Designing a minibinder against a DUF2442 domain-containing protein

The target is a DUF2442 domain-containing protein from Fibrobacteraceae.

Target sequence: MNEITEKDVKRLWVEKDAVCVELKDGRIGRELIRDYEPLRKATRKQLENCRVDCDGVWFDDLDEGLDLSGFFSPKKTNPIGRIFWLFPELNASAFARRLGIPQPLFAAYVNGTKKPSSARKKLIDEELRRIGRELLKTVA

Starting binder: PSAELLKLARKFKKLFKSSVIRQGASDAEEQKAIADEPVRRFGAYLERKTGGPPSPEEREVVEELRRMLEEFIAENQ

Predicted complex (target, then binder):
Amino acid sequence: MNEITEKDVKRLWVEKDAVCVELKDGRIGRELIRDYEPLRKATRKQLENCRVDCDGVWFDDLDEGLDLSGFFSPKKTNPIGRIFWLFPELNASAFARRLGIPQPLFAAYVNGTKKPSSARKKLIDEELRRIGRELLKTVA
Amino acid sequence: PSAELLKLARKFKKLFKSSVIRQGASDAEEQKAIADEPVRRFGAYLERKTGGPPSPEEREVVEELRRMLEEFIAENQ
């Protein structure tokens, strides 16, 4: 697994609701402003005054930092994202295709920027259970 | 360790604070389970910046970060 460092960053910017990092390989990661109390309380100018340093994004006016790996890691309160983080062997794009979910939408579920409907959550859970049962049959 | 190295260690401690929030690590055991990674990342960061194996001073400051994180975990219970 390639570790993300400051030299991998192509672009850093702030959207209305998220701090965003683009890597040179094209991946885009987000951290939600609402998840961090100092960022929630900050002015737009304070949030935009940020830079990449020490393998993190630093907000000098706030004396706060977010590690770079966190922009590409699932949150504990996002069980779908956690599974694909714990098991990188699972192909999220292929998983989405099997369920008929548009890949950009499923990527948003994995990174936590959108929540699935109850119906989509059920489909996702059922497919995860099916995969687990098939794996157990193979090893059992 | 130099003041510059200690300043870098404090930055990595702040990165740990954000990781605690992001991962929902609410008790000491959970926080300890994720604390090894920022210590390892700090050591790797120093090796990249200096271009070589860690000096005795750099090894000392990496261990100082470990102590800072242990202290932070104890204080935030």
């Amino acid at each position: 697994m390639n570790e993300i460092t400051e030299k991998d960053v192509k672009r850093l910017w702030v959207e209305k609701d998220a701090v965003c990092v683009e890597l040179k390989d094209g991946r885009i990661g987000r951290e939600l402003i609402r998840d961090y109390e100092p960022l929630r309380k900050a002015t737009r100018k304070q949030l935009e005054n940020c830079r990449v340093d020490c393998d993190g994004v630093w907000f000098d006016d706030l004396d706060e930092g977010l590690d770079l790996s966190g922009f590409f890691s699932p949150k504990k309160t996002n069980p779908i994202g956690r599974i694909f983080w714990l098991f990188p062997e699972l192909n999220a794009s292929a998983f989405a295709r099997r369920l008929g979910i548009p890949q950009p939408l499923f990527a948003a579920y994995v990174n936590g920027t959108k929540k699935p409907s109850s119906a989509r959550k059920k489909l996702i859970d059922e497919e995860l259970r099916r995969i687990g049962r098939e794996l157990l049959k193979t090893v059992a | 360790p130099s003041a510059e190295l200690l300043k870098l260690a404090r930055k990595f401690k702040k990165l740990f604070k954000s990781s605690v929030i992001r991962q929902g690590a609410s008790d000491a055991e959970e926080q300890k389970a994720i604390a090894d990674e920022p210590v390892r990342r700090f050591g790797a960061y120093l090796e990249r910046k200096t271009g070589g194996p860690p000096s005795p001073e750099e090894r000392e400051v990496v261990e100082e970060l470990r102590r800072m994180l242990e202290e932070f975990i104890a204080e935030n219970q």

All structures and binding outcomes here are computed predictions, not measurements.

The first mutant is R48Q. In the binder's second helix, R48 rests against target T5 and forms a salt bridge with D55. Is R48Q predicted to improve on the starting design? No, it is a step backward. Q48 lies against target K7 instead, and the loss of a positive charge beside D55 probably explains the decline. The starting design remains the incumbent, the best so far.

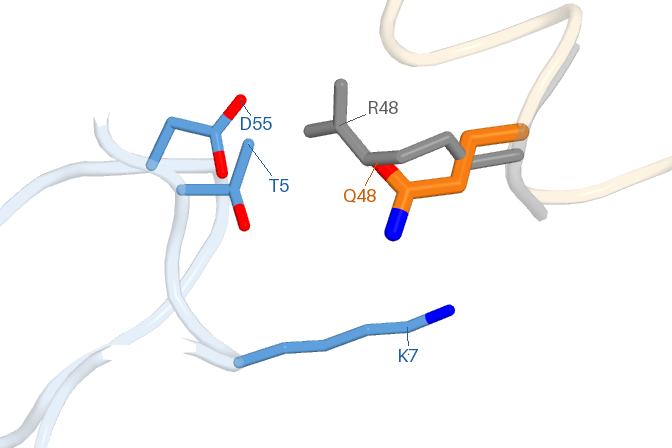
R48Q with target T5, K7 and D55; close-ups show the old side chain in gray, the new one in orange and target residues in blue. Here and below, any dashes link polar atoms that lie close in one sampled model; a bond that most other predictions lack is treated as absent in the text.

Binder K11, in the first helix, pairs with target D53, touches C54 and W58, and sits near the like-charged R51. How would K11M change the interaction? It likely wouldn't, so the incumbent stays. Methionine still touches C54 and W58, and shedding the repulsion from R51 may offset the lost salt bridge.

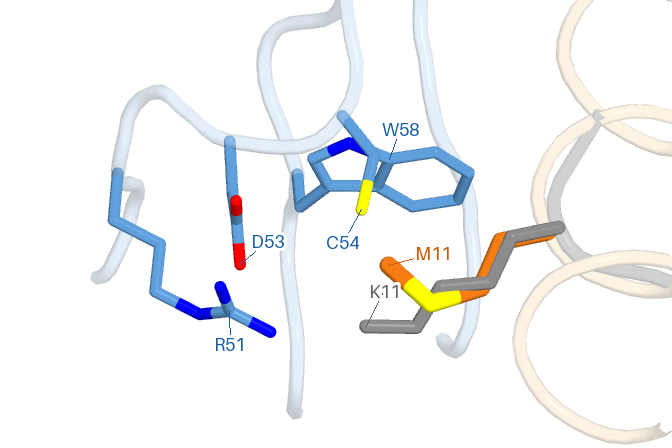
K11M with target R51, D53, C54 and W58.

E30D/Y45M alters the second helix, where binder E30 has no lasting target contact and Y45 lies against target C54. Is complex formation predicted to be favored or disfavored? Strongly disfavored, and the pair is dropped. D30 makes no lasting contact either, and M45 still reaches C54. Elsewhere, binder R41 pairs with target D67, while binder K49 loses its salt bridge to E6. Losing the aromatic ring or shortening the acid could each matter, but their effects cannot be separated.

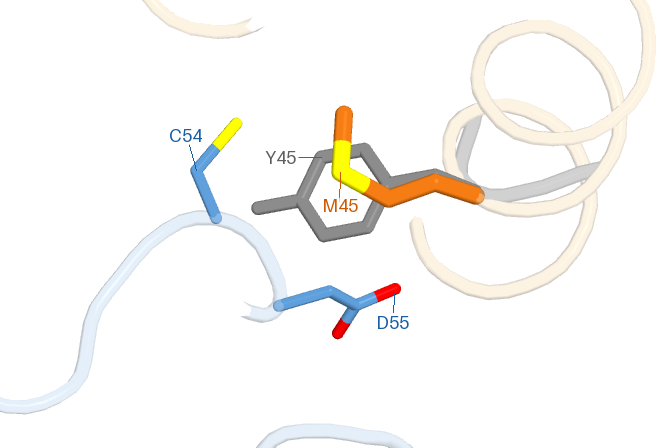
Y45M with target C54 and D55, the old binder laid onto the new pose.

Binder F12, in the first helix, rests on target C54, and R40, in the second, pairs with target E3. How does F12L/R40W rate as a modification to binding? Very harmful, most likely, and it is set aside. The mutant has no reliably modelled placement on the target. It gives up both an aromatic ring at 12 and a charge at 40, and either could be responsible.

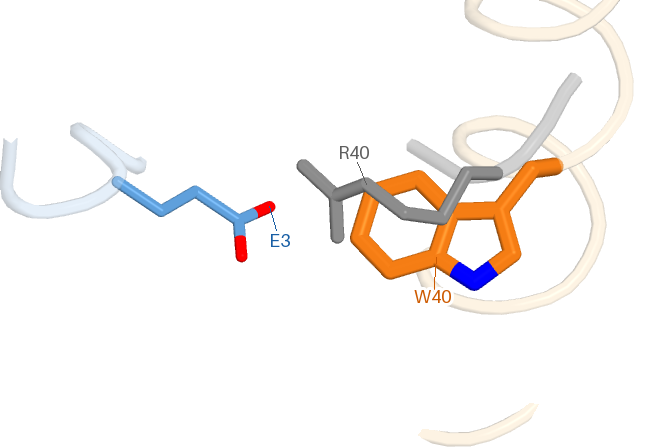
R40W with target E3.

F12R changes only the binder residue resting on target C54. Is it positive, negative or null for predicted affinity? Strongly negative, so F12 stays. Again no dependable binding arrangement emerges. A flexible, charged chain is presumably a poor substitute for a flat ring over C54, even with acidic residues nearby.

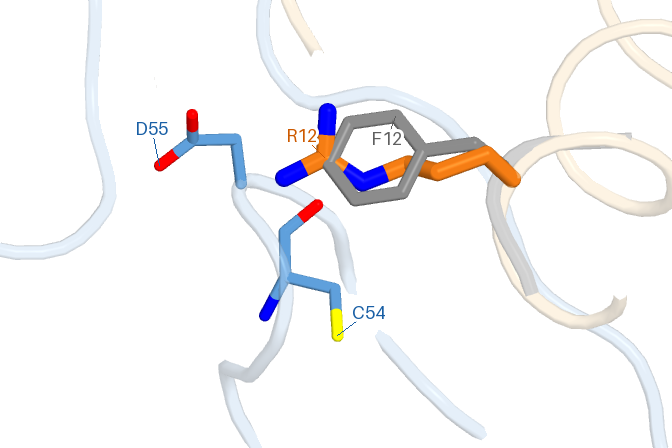
F12R with target C54 and D55, the variant laid onto the earlier design's pose.

Binder R22, in the first helix, forms salt bridges with target E31 and D67 and touches G70. Is R22Y a predicted improvement over the incumbent? No, it is on par, and is not kept. Y22 finds no lasting partner, the binder shifts, and its I21 leaves target Y36. Binder R41 now pairs with D67, which may partly compensate.

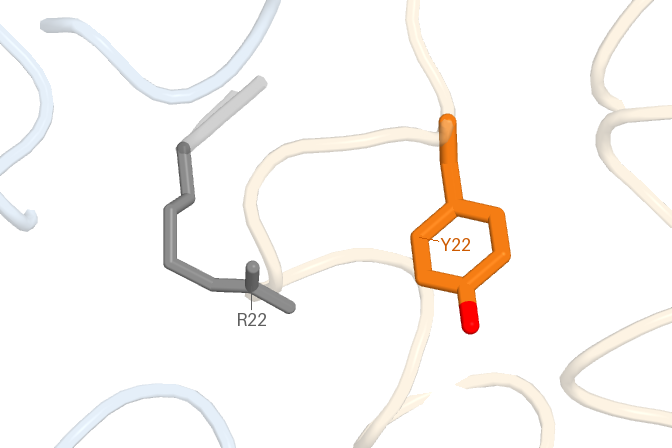
R22Y, the old binder laid onto the new pose, with no target residue near enough to draw.

K11R keeps the charge of the binder lysine that pairs with target D53 and touches C54 and W58. How would it change the interaction? It is predicted to weaken it, so K11 stays. R11 remains near R51 and W58 but pairs with D60, leaving D53 and C54. Binder R41 also loses target E3. The longer side chain seems to settle into a less useful arrangement in this design.

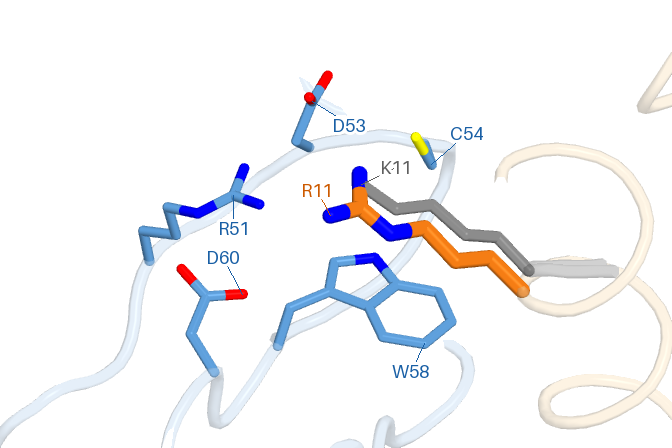
K11R with target R51, D53, C54, W58 and D60.

R22H replaces the binder arginine that bridges to target E31 and D67 and touches G70. Does the prediction favor or disfavor complex formation? It favors it, and this mutant becomes the incumbent. H22 hydrogen-bonds to target E31 and S73 and to the backbone of G70 and S73, while nestling against G70 and K75. Binder S19 and R41 take up D67, though R41 leaves E3. A compact ring that can both donate and accept hydrogen bonds appears to fit here better than arginine or the larger tyrosine.

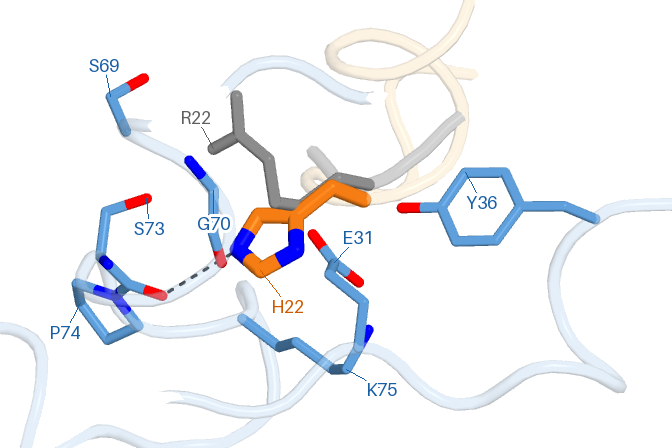
R22H with target E31, Y36, S69, G70, S73, P74 and K75.

In this incumbent, binder F12 still lies on target C54. How does F12I rate as a modification to binding? Very harmful, most likely, and it is discarded. I12 only grazes C54. Isoleucine is hydrophobic too, so the site probably needs the reach and flat face of a ring.

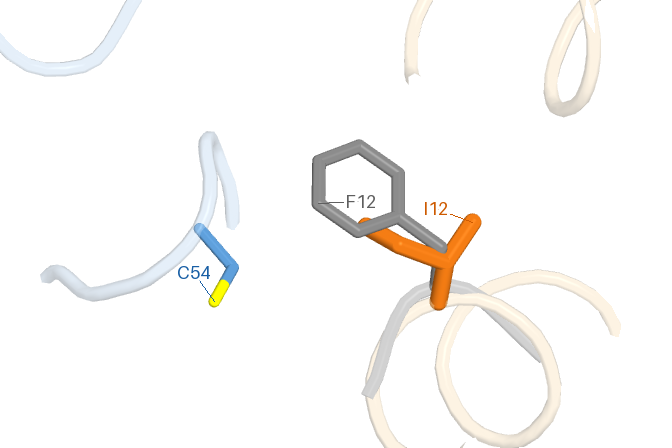
F12I with target C54, the old binder laid onto the new pose.

Binder K11 now touches target W58 and sits near R51, without pairing with D53. Is K11W positive, negative or null for affinity? Strongly negative, most likely, and the incumbent stands. W11 still meets W58, but binder L15 loses target G65, and binder S18 loses L66 and its hydrogen bond to the D67 backbone. The bulky, rigid indole may keep the first helix from seating properly.

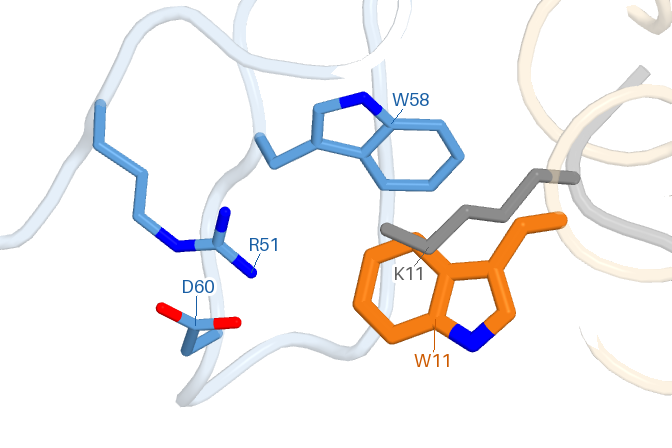
K11W with target R51, W58 and D60, the old binder laid onto the new pose.

K11R/F12Y changes neighboring binder residues, the lysine against target W58 and the phenylalanine against C54. Is it a predicted improvement over the incumbent? Yes, and both mutations are carried forward. R11 stays on W58, still near R51, and pairs with D53. Y12 lies over C54 and D55, hydrogen-bonding to the backbone of the former and to the latter. Tyrosine keeps the ring and adds a hydroxyl, which plausibly helps. Although K11R fared worse in the starting design, neither mutation is tried alone in this background, so the credit belongs to the pair.

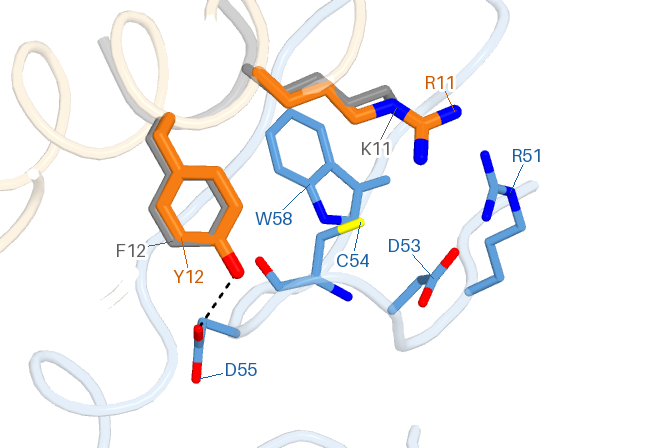
K11R/F12Y with target R51, D53, C54, D55 and W58.

Binder R48 now touches target T5 and forms salt bridges with E6 and D55. How would R48E change the interaction? It is expected to weaken it, so R48 stays. E48 merely brushes target K7, and binder Y12 loses its hydrogen bond to the C54 backbone. Together with R48Q, this suggests that the acidic patch prefers a positive partner.

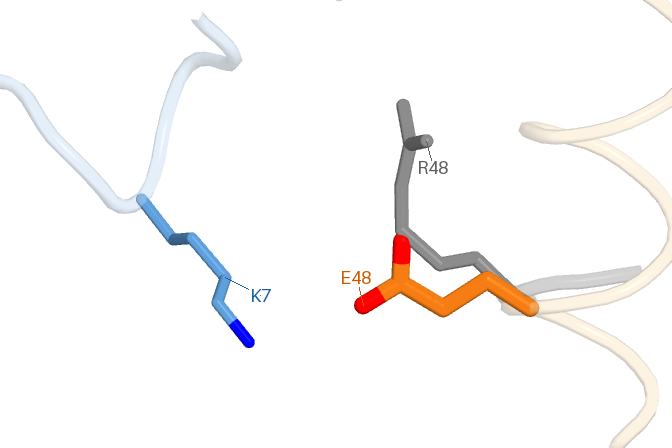
R48E with target K7, the old binder laid onto the new pose.

In the first helix, binder L15 sits among target D55, W58, G65, L66 and D67, while S18 touches L66 and hydrogen-bonds to the D67 backbone. Is complex formation predicted to be favored or disfavored by L15K/S18V? Strongly disfavored, and neither mutation is kept. The mutant cannot be placed on the target with confidence. Burying a charge at 15 and removing the hydroxyl at 18 are both plausible causes.

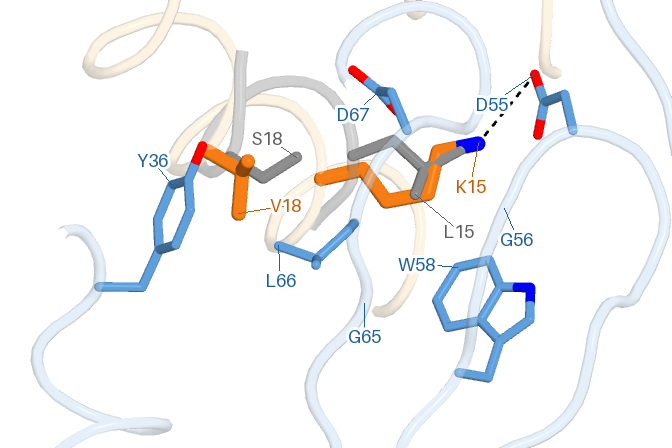
L15K/S18V with target Y36, D55, G56, W58, G65, L66 and D67.

Binder P38, in the second helix, has no lasting contact with the target. How does P38M rate as a modification to binding? Beneficial, most likely, and it joins the incumbent. M38 only just reaches target D67, and binder R41 loses its contacts with I4 and D55, so the contacts do not explain the gain. Replacing proline, which lacks a backbone NH, may make the helix more regular.

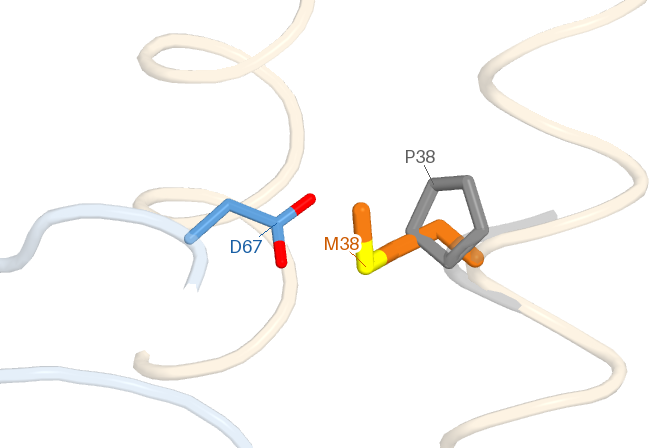
P38M with target D67.

Binder Y45 lies against target E6 and C54. Is Y45F positive, negative or null for affinity? Null, most likely, so tyrosine stays. F45 touches the same residues, suggesting that the hydroxyl contributes little here.

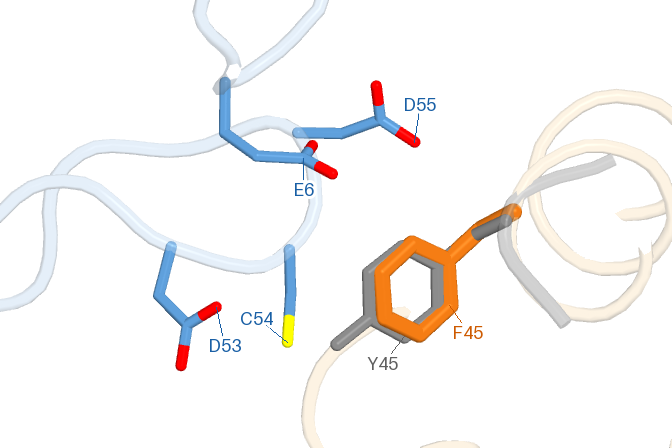
Y45F with target E6, D53, C54 and D55.

Binder S19, in the first helix, hydrogen-bonds to target D67. Is S19A a predicted improvement over the incumbent? No, it is on par, and serine stays. A19 scarcely reaches D67, and binder L15 loses touch with it. However, binder M38 settles against D67 and R41 hydrogen-bonds to target S69, perhaps making up the difference.

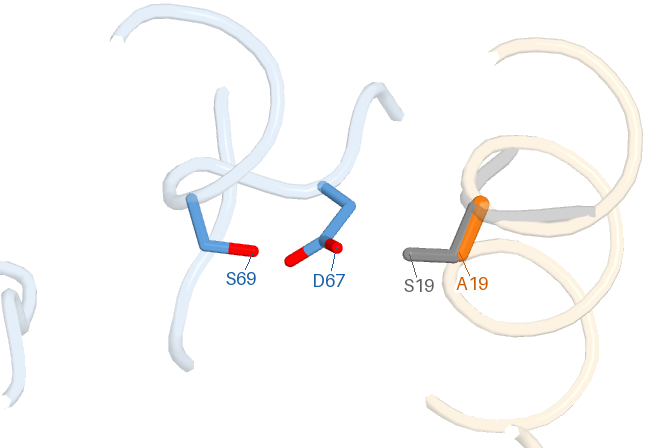
S19A with target D67 and S69.

The best design overall carries K11R/F12Y/R22H/P38M. It is predicted to bind far better than the starting design, with a confidently modelled interface.

Final binder: PSAELLKLARRYKKLFKSSVIHQGASDAEEQKAIADEMVRRFGAYLERKTGGPPSPEEREVVEELRRMLEEFIAENQ

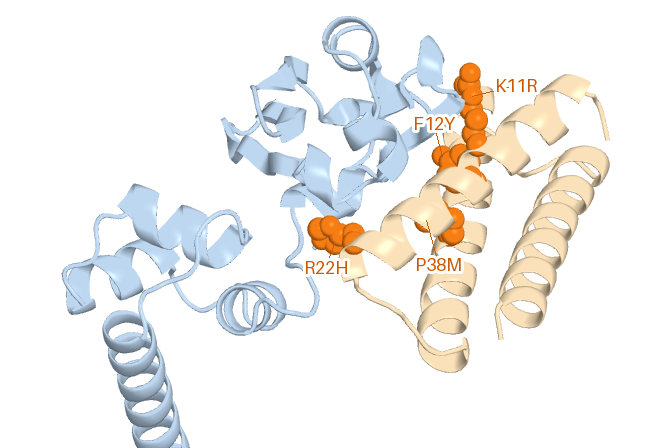
The final complex, with the target in pale blue, the binder in pale orange and the side chains that differ from the start as orange spheres.

The predictions favor a first helix laid across target C54, W58 and L66. Binder position 12 wants an aromatic ring over C54, ideally perhaps a tyrosine that also bonds to D55; isoleucine and arginine fare far worse. Leucine at 15 and serine at 18 are best kept, although they were only changed together. Position 11 suits a flexible chain against W58, whether lysine, methionine or, alongside Y12, arginine, but not tryptophan. At 22, histidine is favored for its hydrogen bonds around target E31, G70 and S73, whereas the hydroxyl at 19 appears dispensable.

In the second helix, the predictions favor arginine at 48, facing target E6 and D55, over a neutral or acidic residue. Either tyrosine or phenylalanine serves at 45, and methionine is preferred to proline at 38. Binder K14, E30, R40 and R41 form modelled salt bridges with target D63, K76, E3 and D67, respectively, but their individual worth is untested. The main things to avoid are losing the ring at 12, crowding position 11, replacing the pair at 15 and 18, and removing the positive charge at 48.